Substitutions in an antibody Fv modeled against a Ner winged helix-turn-helix domain

The starting design is an antibody Fv that sits across helices and adjoining loops of its target, the Ner winged helix-turn-helix DNA-binding domain-containing protein from unclassified Zetaproteobacteria. Every structure and outcome described here comes from a model prediction, and none from an experiment. Numbering runs sequentially along each chain and follows no antibody scheme.

Target sequence: MKPVQIKAALILTGRSQIDIANDLGVHVSRVNEVINNRSANKRIRIAIAKIVEKDVKAIWPDEAYRRPNGRIIEPARAAA

Starting design: VH: EVQLQESGPSLVKPSQTLSLTCSVTGDSITSRQWSWIRKFPGNKLEYMGYINQSGDTYYHPSLKSRISITRDTSKNQHYLQLSSVTTEDTATYYCANRIGEYWGEGTLVTVSA VL: DIVLTQSPATLSVTPGDSVSLSCRASQSVDFLFHWYQQKSHESPRLLIKYAKTLESGIPSRFSGSGSGTDFTLSINSVETEDFGMYFCQQTLDDIYTFGGGTKLEIK

Backbone model:
Amino acid sequence: MKPVQIKAALILTGRSQIDIANDLGVHVSRVNEVINNRSANKRIRIAIAKIVEKDVKAIWPDEAYRRPNGRIIEPARAAA
Amino acid sequence: EVQLQESGPSLVKPSQTLSLTCSVTGDSITSRQWSWIRKFPGNKLEYMGYINQSGDTYYHPSLKSRISITRDTSKNQHYLQLSSVTTEDTATYYCANRIGEYWGEGTLVTVSA
Amino acid sequence: DIVLTQSPATLSVTPGDSVSLSCRASQSVDFLFHWYQQKSHESPRLLIKYAKTLESGIPSRFSGSGSGTDFTLSINSVETEDFGMYFCQQTLDDIYTFGGGTKLEIK
Repeated sequence: MKPVQIKAALILTGRSQIDIANDLGVHVSRVNEVINNRSANKRIRIAIAKIVEKDVKAIWPDEAYRRPNGRIIEPARAAA
Repeated sequence: EVQLQESGPSLVKPSQTLSLTCSVTGDSITSRQWSWIRKFPGNKLEYMGYINQSGDTYYHPSLKSRISITRDTSKNQHYLQLSSVTTEDTATYYCANRIGEYWGEGTLVTVSA
Repeated sequence: DIVLTQSPATLSVTPGDSVSLSCRASQSVDFLFHWYQQKSHESPRLLIKYAKTLESGIPSRFSGSGSGTDFTLSINSVETEDFGMYFCQQTLDDIYTFGGGTKLEIK
């Protein structure tokens, strides 16, 4: 999904980026970086995905789990 | 309004496969994630698994060898199959969306010889 | 599995009392945590999603608090319609788990 689509999906849930940051105990800039594809922080990606009710790879299909340096971590597939 | 309804047999014999249908109205089944939950005698809830928008499935490890969740998007239905049942599988079975904003009425399934 | 431990197992109260129900997770679930009510012969009903967000149509006497491992459901001035089972749930992991439940009953 593009950043604007992720932001729109969050608006529909009624949860702000500040709300997510406070709930995770992180600075809001960290949440913003993940939404804008500047960070692949796994904990924040999982939180966003659960809130908007989509899988992480449905939101970030080409970057399932990406390190801050741009390297991709291939996550284990969910158990079938 | 989104509505869910379970259907299937209320009595299943041990070693058989339990098969249930969840019929969804008011939304497309490809727009949400859909789950099966069961409630045992004694008020214990177990989240059995869910199917996501892409058709990928996620199962409780204790059920992984016996469970299958599938869907038919043309009928707007999703299905539970639980093989090799025992009397310990006697429970009320519910379909719901992933976090239970919508629930079916539930159906009691008894596993008895 | 993430184990959720609910306490107390049973809570006997008089209508008008204010009460708190506890749920503790075996590891942090952040805020990916929910509360359900189930009355006799009914399907479960979502009360609180994401630790603190009141679901639409749920009375404001219900509230949720906590994050990480310790969560509380509060009912301010219990009404007769509130008696029944209460379950917590985590959805951080791909394997969702419920707590064992708290029965809220009339004293």

The light chain covers the helical part of the site. Light D30 forms a salt bridge with target R43, light F31 lies against target R15, D23, L24, A47 and I51, and light L32, Y50, T91 and Y96 surround target K50. The heavy chain mainly meets the following loop, where heavy N52 and Y58 hydrogen-bond to target D55 and heavy Q53 to the backbone of target E53. Heavy D56 pairs with target K57. Each mutant is built on the running best and compared with it.

With light Y50->F, the Fv is expected to bind far more tightly. The tyrosine in CDR-L2 rests on target R15 and I51 and hydrogen-bonds to the backbone of target K50. Phenylalanine gives up that bond but lies against all three residues. Elsewhere, heavy R32 gains a salt bridge to target E53 and heavy Y50 a hydrogen bond to target D55, while heavy R98 and light Y96 lose their bonds to target K50. The gain may owe more to this resettling than to the ring itself. The mutant becomes the running best.

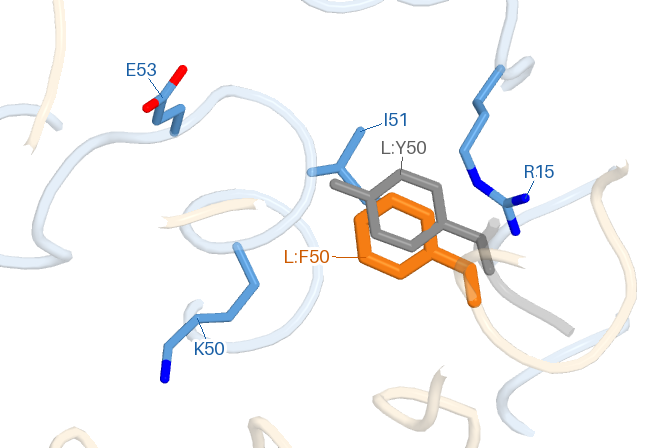
Light Y50->F beside target R15, K50, I51 and E53, with the old side chain gray, the new one orange and target residues blue. Only one of the repeated predictions is pictured each time, with dashes for its possible hydrogen bonds; a bond that most other predictions lack is treated as absent in the text.

The next mutant carries heavy Q33->K, which appears in the model to impair binding severely. The CDR-H1 glutamine touches target E53 and K54 and hydrogen-bonds to target E53 and D55. Lysine forms a salt bridge with target D55, but heavy Y50 and Y58 lose their hydrogen bonds to that aspartate. The new charge pair seems a poor exchange for the neutral network it displaces, and the glutamine stays.

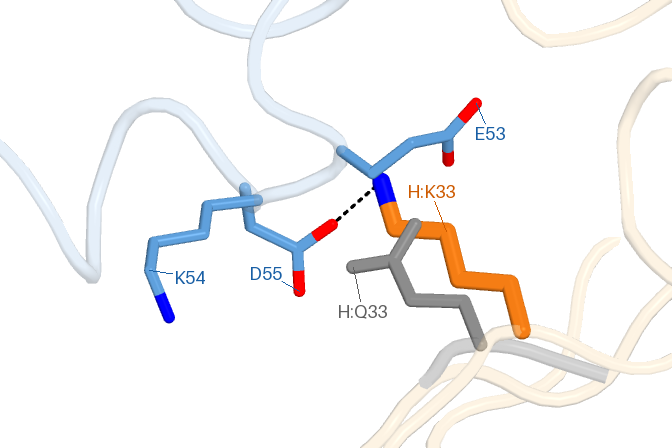
Heavy Q33->K with target E53, K54 and D55.

For light T91->I, the prediction is improved binding. Both residues hydrogen-bond to target K50 through their backbone in CDR-L3. Heavy R32 now leans on target E53, and light D94 loses a salt bridge to target K50. These contacts do not clearly explain the gain, although a nonpolar side chain may suit the aliphatic stem of the lysine. The substitution is carried forward.

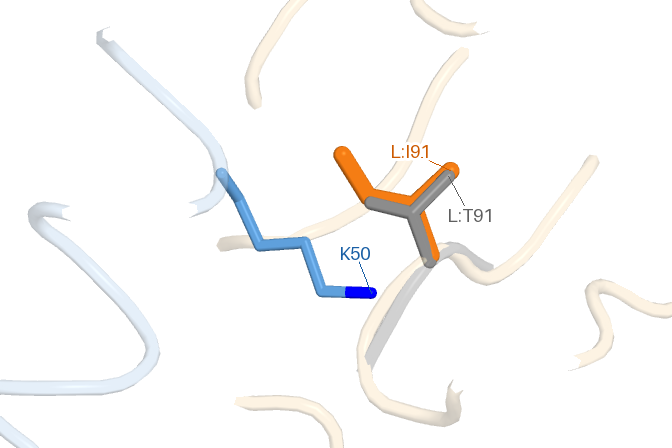
Light T91->I with target K50.

Heavy N52->S with heavy I99->A is, in a word, better by prediction. Serine in CDR-H2 keeps the hydrogen bond to target D55, and alanine in CDR-H3 still touches target E53. Heavy D56 recovers its salt bridge to target K57 and the light L92 backbone bonds to target K50, while heavy R32 and Q33 lose contacts with target E53. Smaller side chains may let the loops settle more closely, but neither can be credited alone. Both enter the running best.

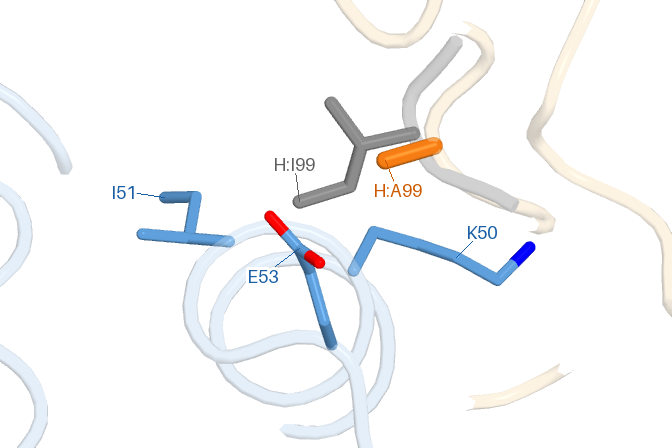
Heavy I99->A with target K50, I51 and E53.

Once heavy A99->K and light F31->A are in the sequence, predicted affinity is much lower. The lysine touches target E53, as alanine does, without forming a salt bridge. In CDR-L1, phenylalanine spans target D23, L24, A47 and I51, whereas alanine reaches only target D23. Uncovering that largely hydrophobic patch is a plausible cause, though the lysine may contribute. Neither is kept.

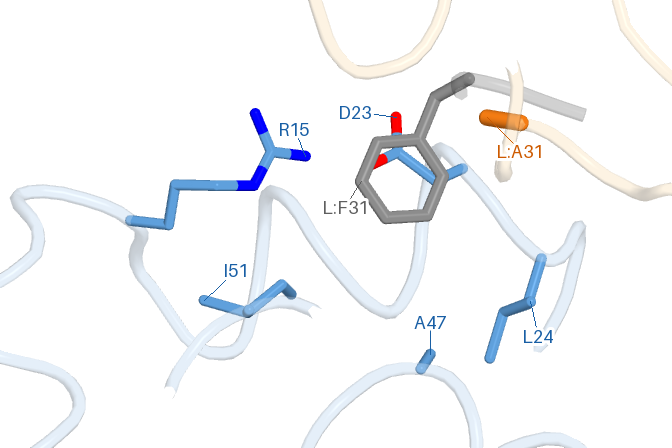
Light F31->A with target R15, D23, L24, A47 and I51.

With light D30->N and light I91->N, the Fv is expected to bind less tightly. Light N30 stays against target L24 but reduces the salt bridge with target R43 to a hydrogen bond. Light N91 retains both the backbone bond and the packing that isoleucine has with target K50 in the running best. Either the lost charge or a polar amide beside the lysine stem could be responsible, and the pair is dropped.

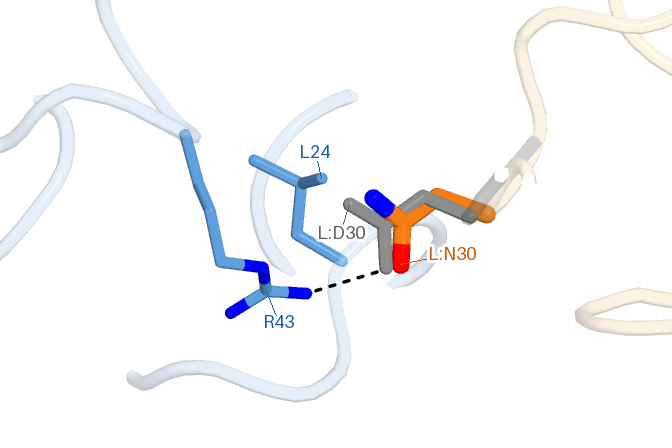
Light D30->N with target L24 and R43.

Heavy Y58->F, when modeled, appears to leave binding essentially unaffected. The CDR-H2 tyrosine now rests on target D55 and hydrogen-bonds to target K57, while phenylalanine only grazes target D55. These tyrosine contacts therefore seem to add little, perhaps because target K57 also has heavy D56 as a partner. The running best is unchanged.

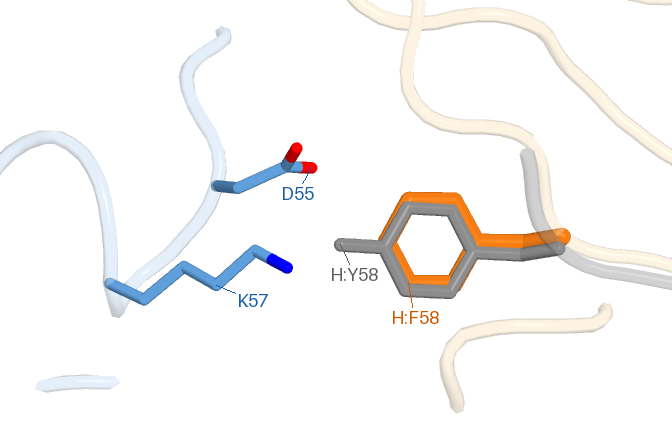
Heavy Y58->F with target D55 and K57.

For light F31->W, the prediction is much poorer binding. Tryptophan keeps the contacts with target D23, L24, A47 and I51, reaches target R15 and adds a hydrogen bond to target D23. The contacts alone do not account for the loss. The larger ring may fit awkwardly on a patch that suits phenylalanine, which is retained.

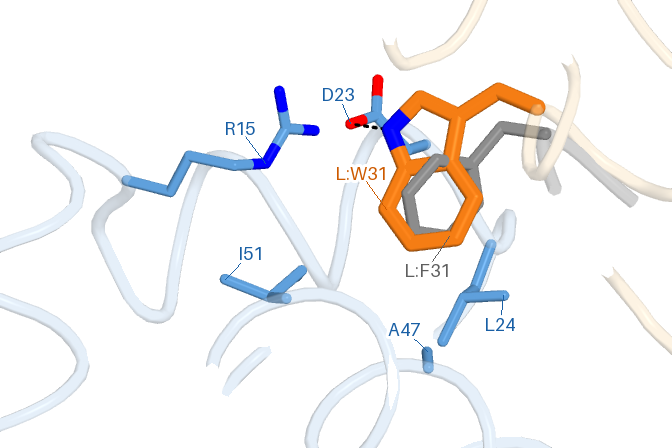
Light F31->W with target R15, D23, L24, A47 and I51.

Light L32->V is predicted to be far worse. The CDR-L1 leucine lies against target A47 and K50, but the shorter valine scarcely reaches target K50, and the pose shifts. Heavy Q53 moves from target E53 to target K54 and D55, and heavy Y50 and Y58 lose their hydrogen bonds. The reach of leucine probably helps hold both chains in register, and it stays.

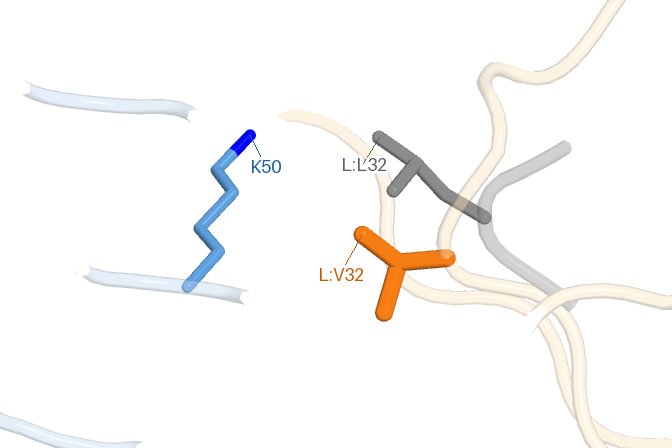
Light L32->V with target K50, the old binder superposed on the new pose.

Once light F50->Y restores the original residue, predicted affinity is about the same. Phenylalanine rests on target K50 and I51, while tyrosine rests on target R15 and I51 and regains the bond to the target K50 backbone. The large earlier advantage of phenylalanine thus seems to depend on the surrounding sequence, and either ring serves here. The running best keeps phenylalanine.

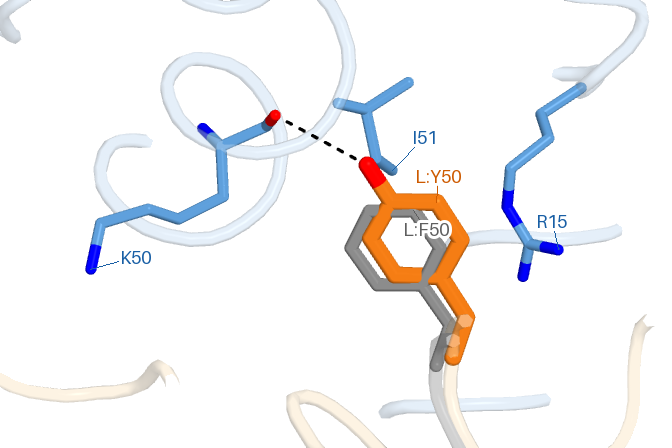
Light F50->Y with target R15, K50 and I51.

With light L92->T, the Fv is expected to bind about as tightly. The backbone bond from this CDR-L3 position to target K50 disappears, and threonine only brushes target I46 and K50. Light Y96 gains a hydrogen bond to target K50, which may compensate. The substitution is not carried forward.

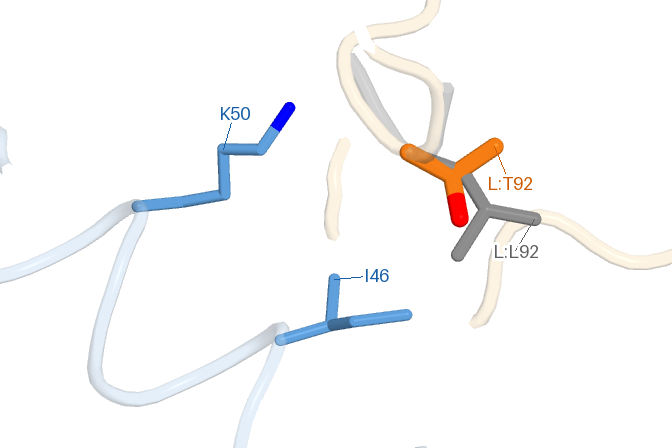
Light L92->T with target I46 and K50.

Modeling light L92->D suggests that it strongly impairs binding. Aspartate keeps the backbone bond to target K50, so the contacts offer no explanation. Because neutral threonine is tolerated, charge is a possible cause: the carboxylate gains no salt bridge and directly precedes light D93 and D94. Leucine is retained.

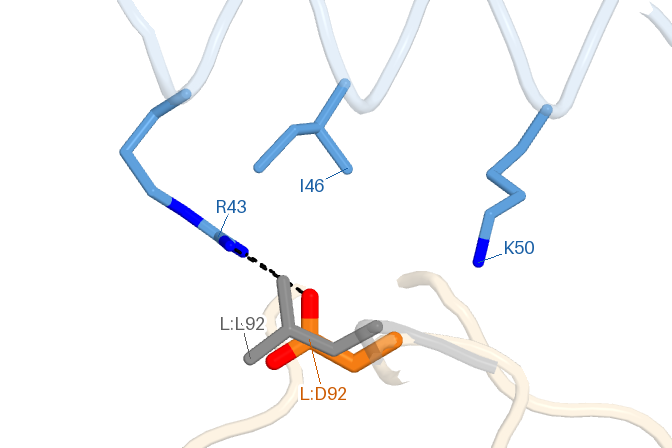
Light L92->D with target R43, I46 and K50.

For light D30->F with light F50->S, the prediction is much poorer binding. Light F30 lies against target L24 and R43 without the salt bridge. Light S50 gives up the ring contacts with target K50 and I51 and only skims target R15. The hydrogen bonds from light T53 to target R15 and from heavy Y58 to target K57 also disappear. Losing the aromatic ring in CDR-L2 is a likely contributor, but it is not tested alone. Both substitutions are discarded.

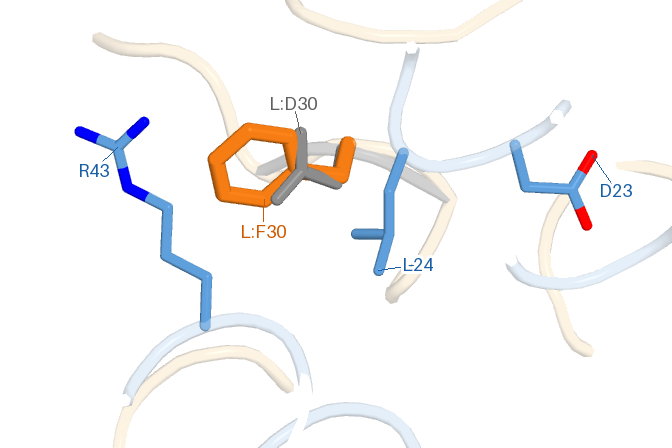
Light D30->F with target D23, L24 and R43, the old binder superposed on the new pose.

Light F50->Y with light Y96->R comes out far worse in the prediction. In the running best, light F50 rests on target K50 and I51, and light Y96 in CDR-L3 has only slight contact with target K50. The mutant cannot be placed reliably, so its contacts are unknown. Since light F50->Y alone is neutral, suspicion falls on the arginine, which might repel target K50 or disturb the pairing of the heavy and light chains. The pair is not kept.

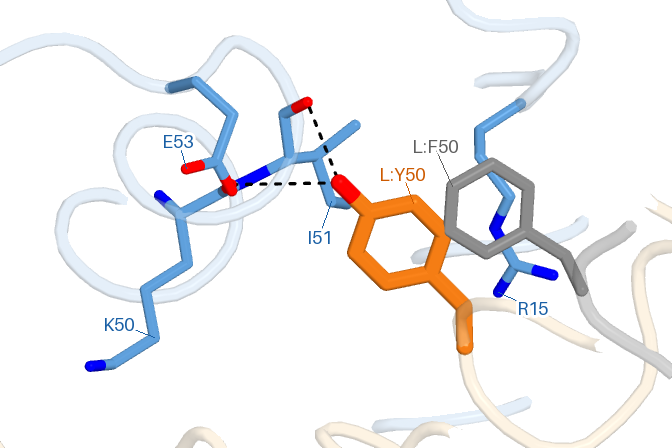
Light F50->Y with target R15, K50, I51 and E53.

Once light F31->R and light F50->E are present, predicted affinity is much lower. The two phenylalanines together cover target D23, L24, A47, K50 and I51. Neither charged replacement makes a lasting contact with the target, and the Fv adopts a different pose. Charged side chains appear to be poor substitutes for rings on this surface, though their separate effects are unknown. The running best stands.

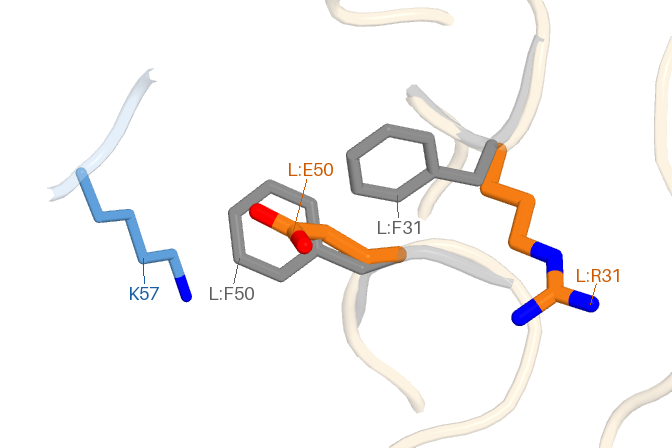
Light F31->R and light F50->E with target K57, the old binder superposed on the new pose.

With heavy Y50->R and light Y96->F, the Fv is expected to bind far less tightly. Arginine in CDR-H2 turns the hydrogen bond with target D55 into a salt bridge, and light F96, like the tyrosine, hardly meets target K50. Heavy D56 comes close to the like-charged target D55, heavy Q33 leaves target K54, and heavy Y58 loses its bond to target K57. As with heavy Q33->K, a cation at target D55 may unsettle its neighbors, but the light substitution cannot be excluded. Neither is retained.

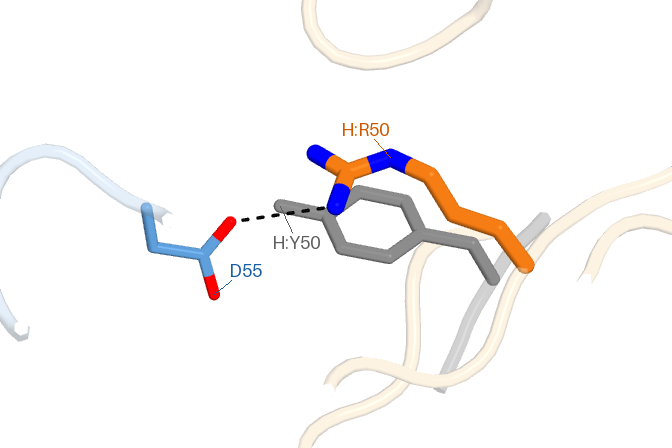
Heavy Y50->R with target D55.

Light D30->M appears in the model to leave binding about where it is. Methionine lies against target L24 and R43 in place of the aspartate and its salt bridge. That bridge therefore seems dispensable, at least when nonpolar contact replaces it. This hints, without proof, that the partner substitutions matter more in the earlier pairs involving light D30. Aspartate remains.

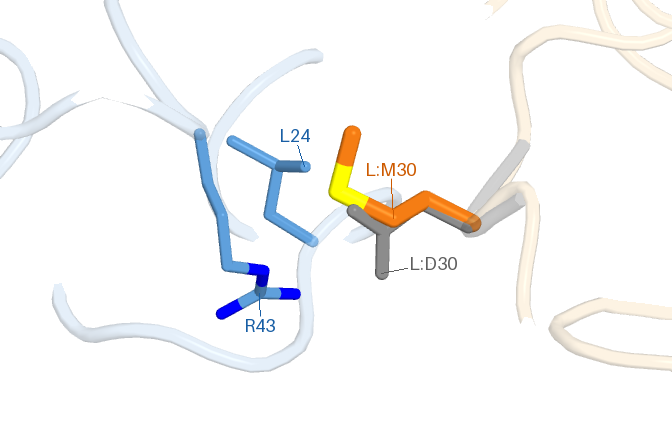
Light D30->M with target L24 and R43.

The best design overall carries heavy N52->S and I99->A and light Y50->F and T91->I. It is predicted to bind far better than the start, and its interface is modeled with confidence.

Final design: VH: EVQLQESGPSLVKPSQTLSLTCSVTGDSITSRQWSWIRKFPGNKLEYMGYISQSGDTYYHPSLKSRISITRDTSKNQHYLQLSSVTTEDTATYYCANRAGEYWGEGTLVTVSA VL: DIVLTQSPATLSVTPGDSVSLSCRASQSVDFLFHWYQQKSHESPRLLIKFAKTLESGIPSRFSGSGSGTDFTLSINSVETEDFGMYFCQQILDDIYTFGGGTKLEIK

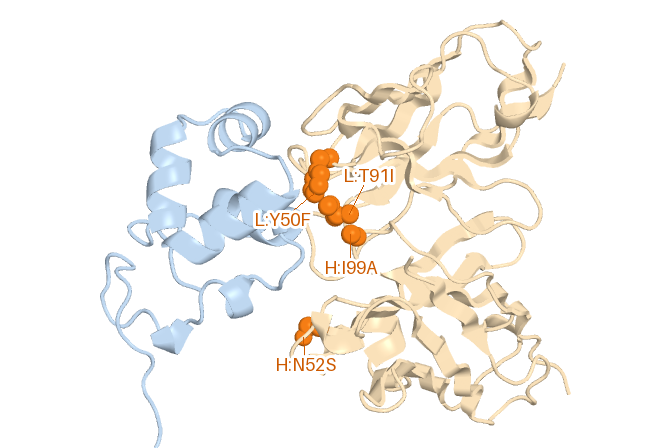
The whole final complex, with the target pale blue, the binder pale orange and side chains that differ from the start as orange spheres.

The predictions favor closely fitted nonpolar side chains over the helical patch of target L24, A47, K50 and I51. That means phenylalanine at light 31, leucine at light 32, phenylalanine or tyrosine at light 50, and isoleucine at light 91, with the CDR-L3 backbone hydrogen-bonding to target K50. At the target loop from E53 to D55, they favor neutral hydrogen-bonding residues, namely heavy Q33, Y50, S52 and Q53, and the small heavy S52 and A99 as a pair. Light 30, light 92 and heavy 58 have more latitude, accepting methionine, threonine and phenylalanine, respectively.

The predictions disfavor enlarging light F31, shortening light L32 and placing aspartate at light 92. Mutants that strip the ring from light 31 or 50, bring a cation to target D55 or put arginine at light 96 also fare poorly, although most of that evidence comes from paired substitutions. Despite the many charges on this target, the models reward fit and neutral hydrogen bonds more than added charge.